Recognition of a SufE family protein by a helical minibinder

The target was a SufE family protein from a Chloroflexota bacterium: MLACQLSSGNQAPVDNVPEPLIQILEELDSLDRVERAQYLLEMSDDFEEVPEEIATRPFPENRRVPKCESEAFIWAQDRDDGTLKFHYAVENPLGISARAMSVILDETMSGQPLDQVASVPPDIVHRIFGRQLSMGKGEGLAAMVELTSFEARQKLRGR

The starting design was a minibinder of 63 residues: MKLTFEEKRKIIIEIIREMAKENPEIAEFVEKKDFNDEQIIKLLAKNYKKYKKKIDEVLDLLI

Computed backbone of the complex, before any changes:
């Protein structure tokens, strides 16, 4: 087992990811296109924007997600237990995918072990939104995942 | 992509109106002129089997 952990080049990063993420990905895998759209719309309706004590408009450019057509922003808040609470903003009110991604990331990554959050691969966007996701939309959504994981990596490095 | 969300919305409505020409139930939906995203997705779900190609195009734009 120890040798497998160190030499696990054939072990996918998804294996060491938060359990709630695994559960959501498995739910989405079972859905057809229309069921997935309904699921994602429902998630997007749960979106809560970053609270004012953390950030107010205009949002700082260093929190902007690059290449995101919905103009998403990301913050990580330290929690007492050493984990992070993630917050997002999405400027475009019609941005279903960015708001759904924000809710999913918060629900599956906030409060989770930092090493697991840091290991989440950005290609989960294709399991969430489907393989037909346009390259442009996919880049922005993948950047949301990448930046969320990056916050956890930075927290680990600061220990 | 280069399309704005408003431009995407216009295309979505046009596709739905093409289906409305062939389907009285969809035509009745269009007549209400109240197109929130939930109502659109519910309409698409109900009609997916018959209009799969057009509905796939709408979902690509909407989501």
């Amino acid at each position: 087992m120890l040798a497998c952990q160190l030499s696990s080049g054939n072990q996918a990063p998804v294996d060491n990811v938060p359990e709630p993420l695994i559960q959501i990905l498995e739910e989405l895998d079972s859905l057809d296109r229309v069921e997935r759209a309904q699921y994602l719309l429902e998630m997007s309706d749960d979106f809560e924007e970053v609270p004012e004590e953390i950030a107010t408009r205009p949002f700082p450019e260093n929190r902007r997600v690059p290449k995101c057509e919905s103009e998403a922003f990301i913050w990580a808040q330290d929690r007492d237990d050493g984990t992070l609470k993630f917050h997002y903003a999405v400027e475009n009110p019609l941005g279903i995918s960015a708001r759904a991604m924000s809710v999913i990331l918060d629900e599956t990554m906030s409060g989770q072990p930092l090493d697991q959050v840091a290991s989440v691969p950005p290609d989960i966007v294709h399991r969430i939104f489907g393989r037909q996701l346009s390259m442009g939309k996919g880049e922005g959504l993948a950047a949301m995942v990448e930046l969320t994981s990056f916050e956890a990596r930075q927290k680990l490095r600061g220990r | 992509m280069k399309l704005t969300f408003e431009e995407k919305r216009k295309i979505i409505i046009e596709i739905i109106r093409e289906m409305a020409k062939e389907n009285p139930e969809i035509a009745e939906f269009v007549e209400k002129k109240d197109f929130n995203d939930e109502q659109i997705i519910k309409l698409l779900a109900k009609n997916y089997k018959k209009y799969k190609k057009k509905i796939d195009e709408v979902l690509d734009l909407l989501i």

The site had a nonpolar centre, formed by target Val34, Ala37, Leu41 and Ile96, with Arg33, Glu69 and Lys137 supplying charges around it. The binder's third and fourth helices and its C-terminus covered this centre, while its first helix reached the target loops carrying Glu69, Asn92 and Leu94. All structures and outcomes were computed, so each change in binding described here is a prediction rather than a measurement.

The first round, M1A with I63V, ranked far worse than the starting design, and no reliable pose emerged. Binder Met1 had made no steady contact, whereas Ile63 had rested on target Ala37 and Ile96 and made backbone hydrogen bonds to Ser97 and Lys137. Shortening Ile63 was the likelier cause, though it was not tested alone.

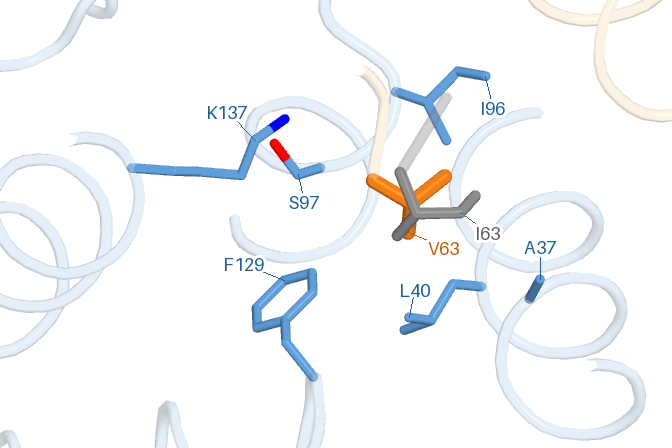
I63V near target Ala37, Ile96, Ser97 and Lys137, with the old side chain gray, the new one orange and target residues blue. Only one of the repeated predictions is pictured each time, with dashes for its possible hydrogen bonds; the description keeps to bonds found in a majority of the models.

D56V and L62A, in round two, also ranked far worse, leaving the binder's placement uncertain. Binder Asp56 had formed a salt bridge with target Arg33, and Leu62 had leaned on target Ile96. Valine cannot pair with a charge and alanine offers little surface, so either loss could have mattered.

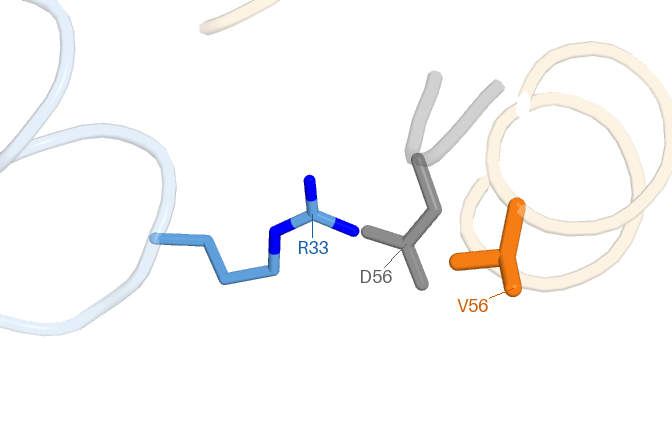
D56V beside target Arg33, overlaid on the earlier pose.

Round three combined D37I with I41H and ranked far worse. Binder Asp37 had touched target Ile96, while Ile41 had lain across target Ala37, Gln38 and Leu41. The variant could not be placed with confidence, perhaps because a polar ring fitted that largely nonpolar patch poorly.

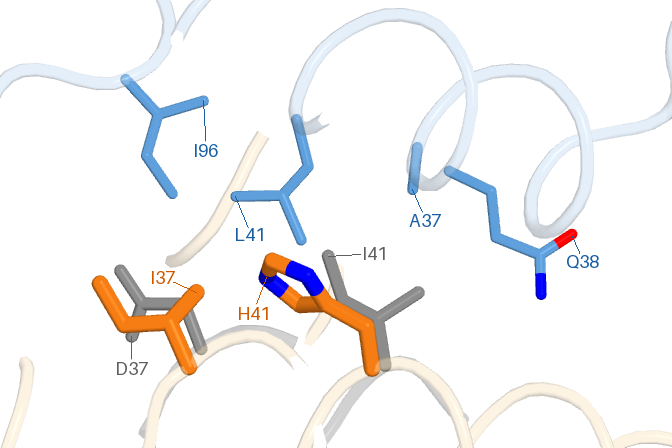
I41H and D37I near target Ala37, Gln38, Leu41 and Ile96, overlaid on the earlier pose.

With I41S and L62Y, round four ranked far worse and gave no dependable complex. Serine removed most of the side chain that had covered target Ala37, Gln38 and Leu41, and tyrosine may have been too bulky beside target Ile96.

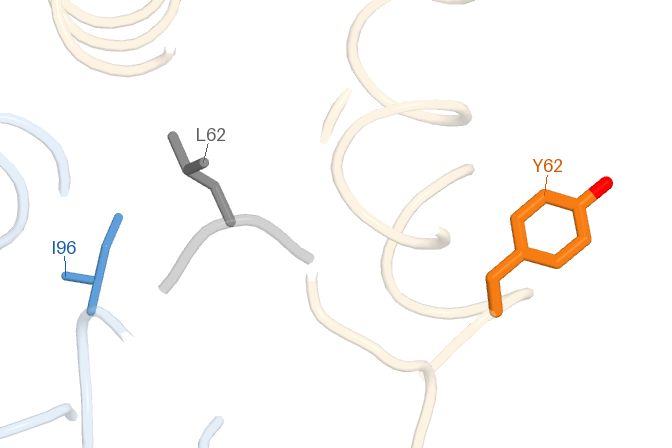
L62Y beside target Ile96, overlaid on the earlier pose.

Round five brought D37S, A45S and L62I, which together ranked far worse. Binder residues 37 and 62 had both met target Ile96, and Ala45 had met target Val34. These were modest substitutions, and without a trustworthy pose the contacts did not explain so large an effect.

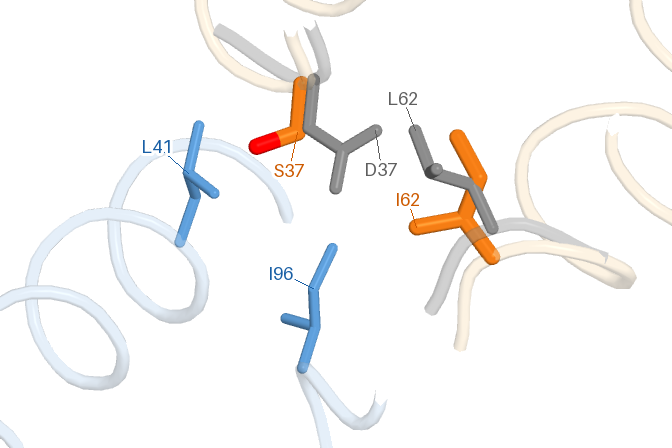
D37S and L62I near target Leu41 and Ile96, overlaid on the earlier pose.

In round six, E38H and Y48R ranked better, and the variant became the running best. Binder His38 kept the glutamate's contact with target Leu41 and added a hydrogen bond to target Asp45. Binder Arg48 lay against target Val34, as tyrosine had, and also formed a salt bridge with target Asp32. Each preserved packing while engaging an acidic neighbour, so either or both could account for the gain.

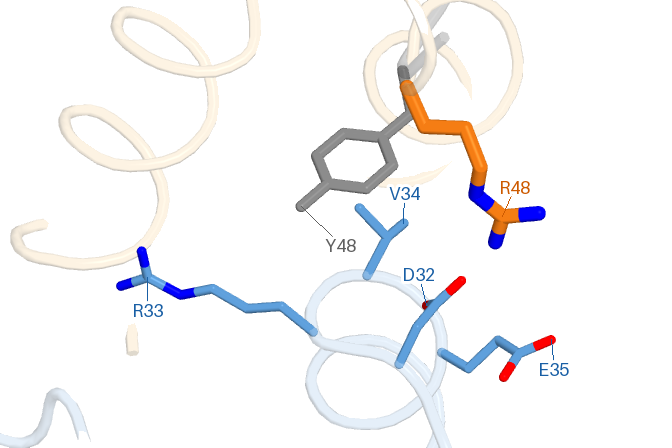
Y48R beside target Asp32, Arg33, Val34 and Glu35.

I41Y and L44V followed in round seven and ranked far worse than the new running best, with no clear binding mode. Binder Leu44 had only grazed target Val34. Suspicion therefore fell more on tyrosine, whose ring may have crowded the place isoleucine had occupied on target Ala37, Gln38 and Leu41.

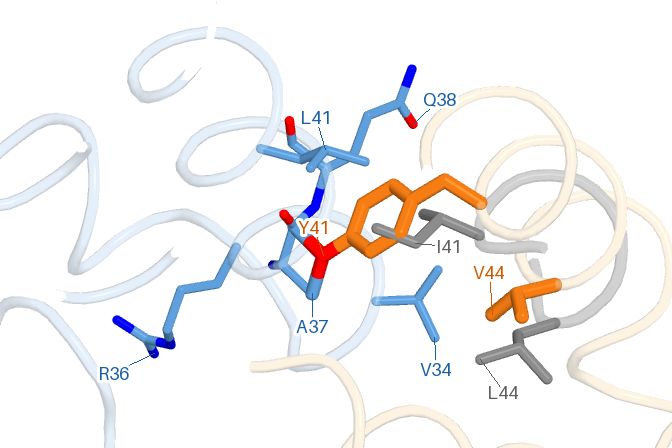
I41Y and L44V near target Val34, Ala37, Gln38 and Leu41.

The eighth round, L44N, R48E and I63L, ranked far worse and left the pose unresolved. Glutamate replaced the salt bridge partner of target Asp32 with a like charge, a plausible source of repulsion. However, the binder also became more polar near target Val34 and changed shape where Ile63 had met target Ala37, Ile96 and Phe129.

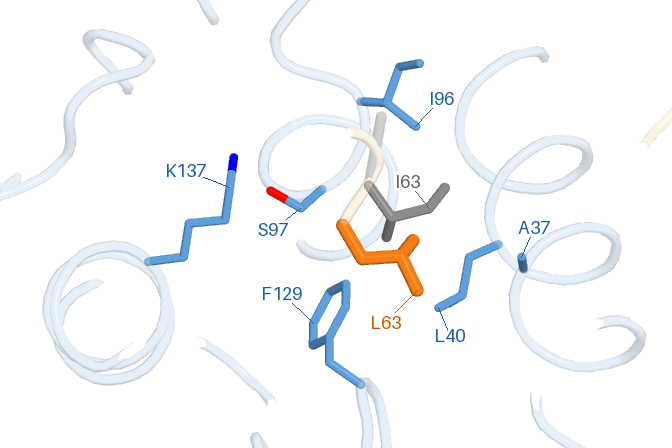
I63L among target Ala37, Ile96, Phe129 and Lys137.

Two lysines, D37K and L62K, ranked far worse in round nine. In the running best, binder Asp37 touched target Leu41 and Ile96, and binder Leu62 also covered Ile96. No convincing pose remained, consistent with the cost of pressing charged amines against nonpolar surface.

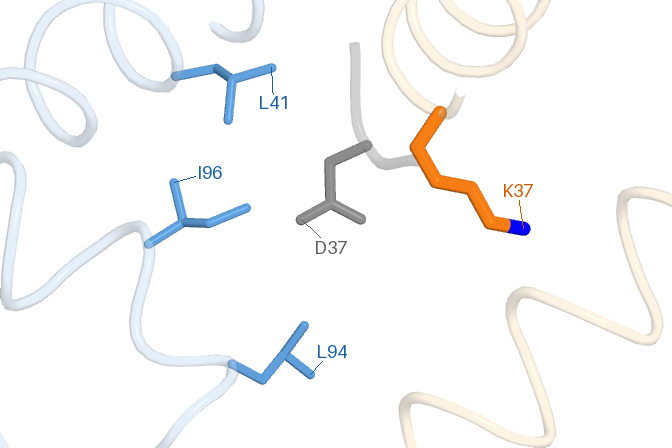
D37K near target Leu41, Leu94 and Ile96, overlaid on the earlier pose.

Round ten paired R48V with I63R and likewise ranked far worse, without a settled pose. Valine could not maintain the salt bridge to target Asp32. Arginine put a long, positive side chain where isoleucine had met nonpolar target residues, and may also have repelled target Lys137.

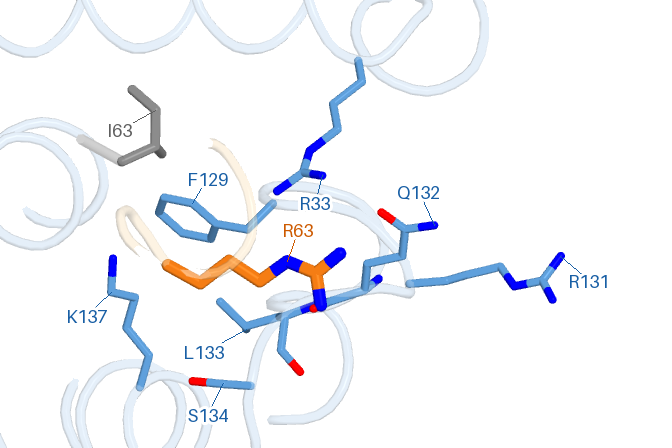
I63R near target Arg33, Phe129 and Lys137, overlaid on the earlier pose.

After H38Q and L61A in round eleven, the design ranked far worse and could not be positioned reliably. Binder His38 had engaged target Leu41 and Asp45, while Leu61 had merely brushed target Lys137. Glutamine may have imitated histidine poorly, or Leu61 may have supported the binder's own fold.

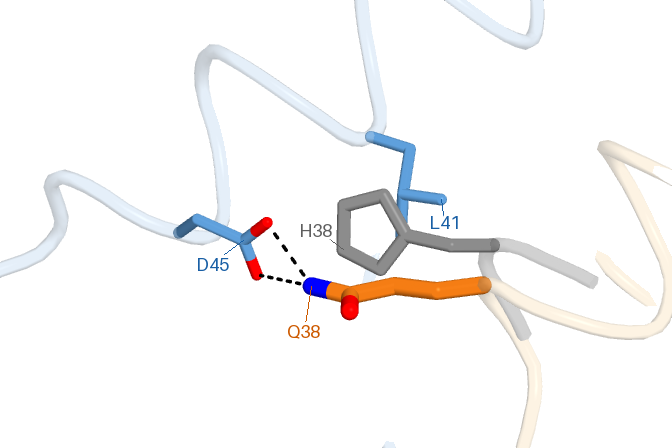
H38Q beside target Leu41 and Asp45.

D37N and I41L ranked better in round twelve, and both were carried forward. Binder Asn37 still touched target Leu41 but no longer Ile96. The binder's new Leu41 covered the same residues as isoleucine had, target Ala37, Gln38 and Leu41, and binder His38 gained contact with target Glu42. Different branching, or the removal of a charge beside nonpolar surface, may have let the helix seat more closely.

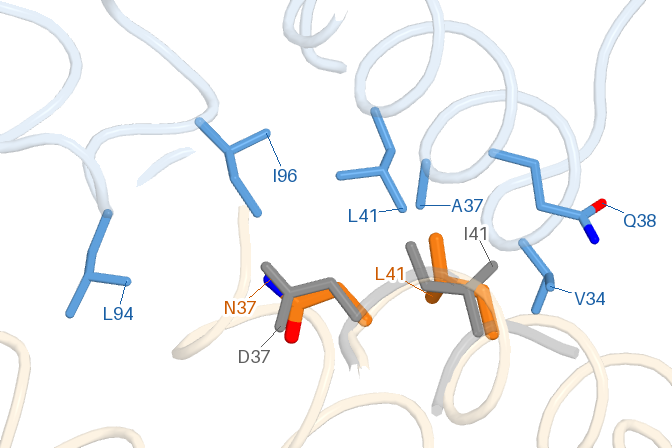
I41L and D37N near target Ala37, Gln38, Leu41 and Ile96.

Round thirteen, F5D with I12R, ranked about the same and was not kept. Binder Phe5 had spread over target Glu69, Asn92, Leu94 and Gly95, whereas aspartate touched Leu94 and hydrogen-bonded to Asn92. Binder Lys8 lost its salt bridge to target Glu69, and position 12 made no steady contact before or after. The new bond may have offset the losses.

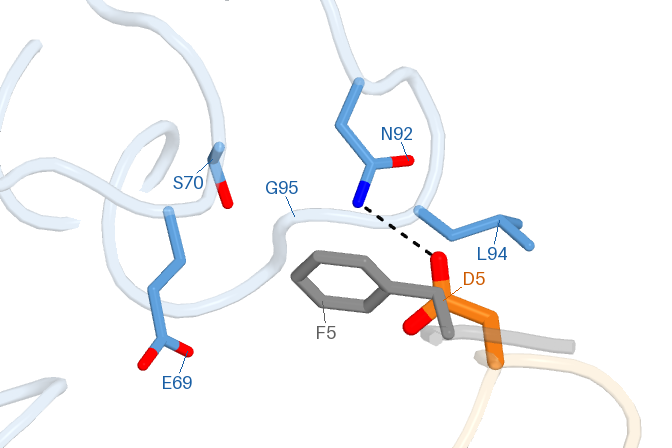
F5D near target Glu69, Asn92, Leu94 and Gly95.

In round fourteen, L44A and I63L ranked worse. Binder Ala44, like the leucine before it, scarcely reached target Val34. Binder Leu63 retained the contacts with target Ala37, Ile96 and Lys137 and added a backbone hydrogen bond to Ser97, but binder His38 lost touch with target Glu42. These small shifts did not clearly explain the decline.

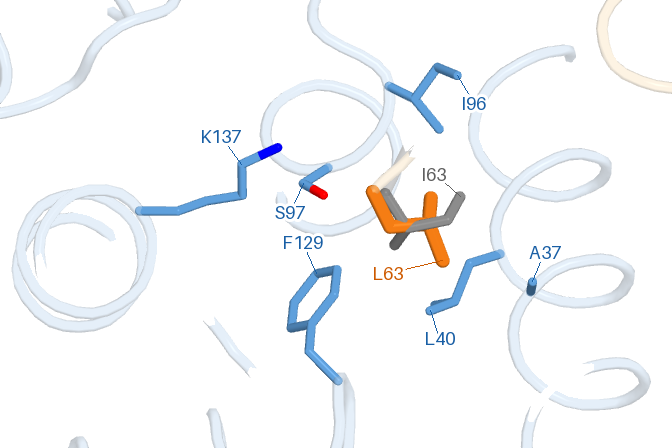
I63L among target Ala37, Ile96, Ser97 and Lys137.

K8I and D56P, the substitutions of round fifteen, ranked far worse and yielded no credible complex. They removed the binder's salt bridges from position 8 to target Glu69 and from position 56 to target Arg33. Proline may also have distorted the fourth helix.

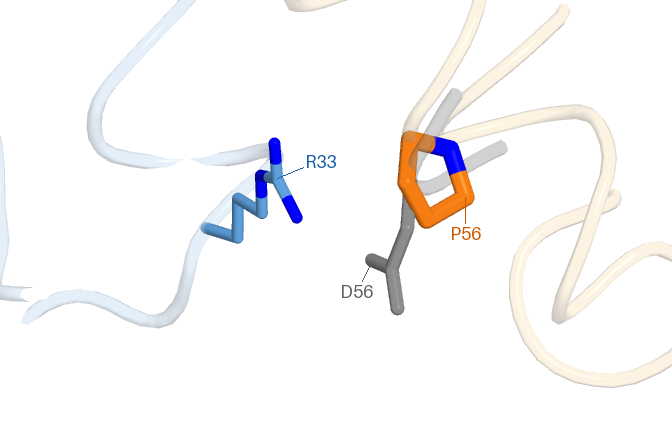
D56P beside target Arg33.

Round sixteen introduced F5R and D60W and ranked far worse, with the pose again in doubt. Arginine replaced the ring lying on the target's Leu94 loop, and tryptophan removed a salt bridge to target Arg33. Since position 5 had tolerated aspartate, losing Asp60 seemed the likelier cause, though arginine could have contributed.

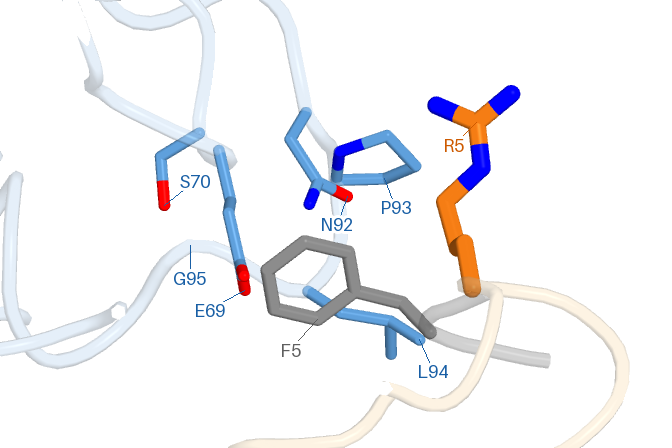
F5R near target Glu69, Asn92, Leu94 and Gly95.

R17K, K42D and I55T ranked better in round seventeen and were retained. Binder Lys42 had hardly reached target Gln38, but Asp42 hydrogen-bonded to it. Position 17 still made no steady contact, and position 55 stayed at the fringe of target Val34, against which binder Leu44 and Arg48 gained packing. The hydrogen bond offered the most direct explanation, although no variant isolated it.

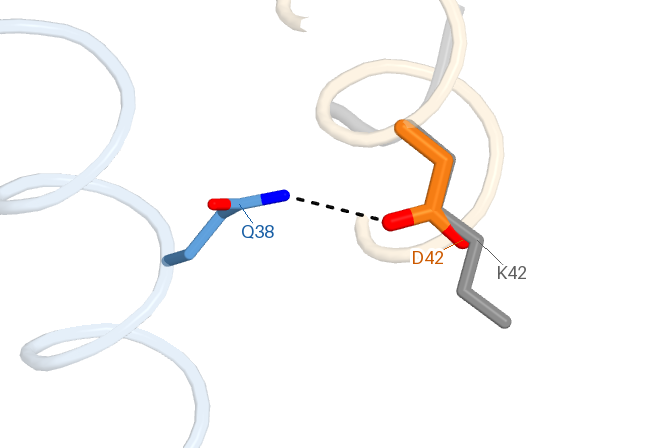
K42D beside target Gln38.

This variant was the overall best, carrying R17K, D37N, E38H, I41L, K42D, Y48R and I55T. It ranked far better than the start and had a confidently predicted interface. Its sequence was: MKLTFEEKRKIIIEIIKEMAKENPEIAEFVEKKDFNNHQILDLLAKNRKKYKKKTDEVLDLLI

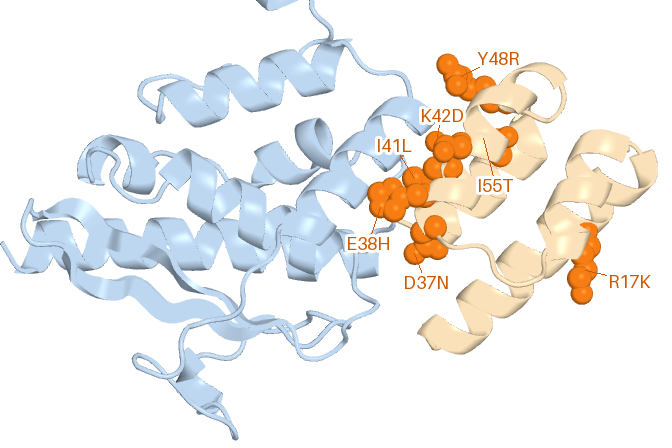
The whole final complex, with the target pale blue, the binder pale orange and side chains that differ from the start as orange spheres.

Against this target, the predictions favored an aliphatic centre: binder Leu41 on target Ala37, Gln38 and Leu41, binder Leu44 and Leu59 on target Val34, and binder Leu62 and Ile63 on target Ile96. Around it they favored matched polar partners. Binder Asp56 and Asp60 paired with target Arg33, binder Arg48 with target Asp32, and binder Lys8 with target Glu69. Binder His38 and Asp42 hydrogen-bonded to target Asp45 and Gln38, respectively, and neutral Asn37 sat beside target Leu41. Binder position 5 appeared to accept either phenylalanine or aspartate.

The predictions disfavored variants with polar or aromatic residues at binder position 41, lysines facing target Ile96, proline in the fourth helix, or substitutions at the salt-bridging residues. Every variant that replaced Leu62 or Ile63, even conservatively, also ranked worse. Because substitutions always came in groups, these preferences remain inferences, but together they point toward preserving the nonpolar fit and adding complementary polar contacts at its edge.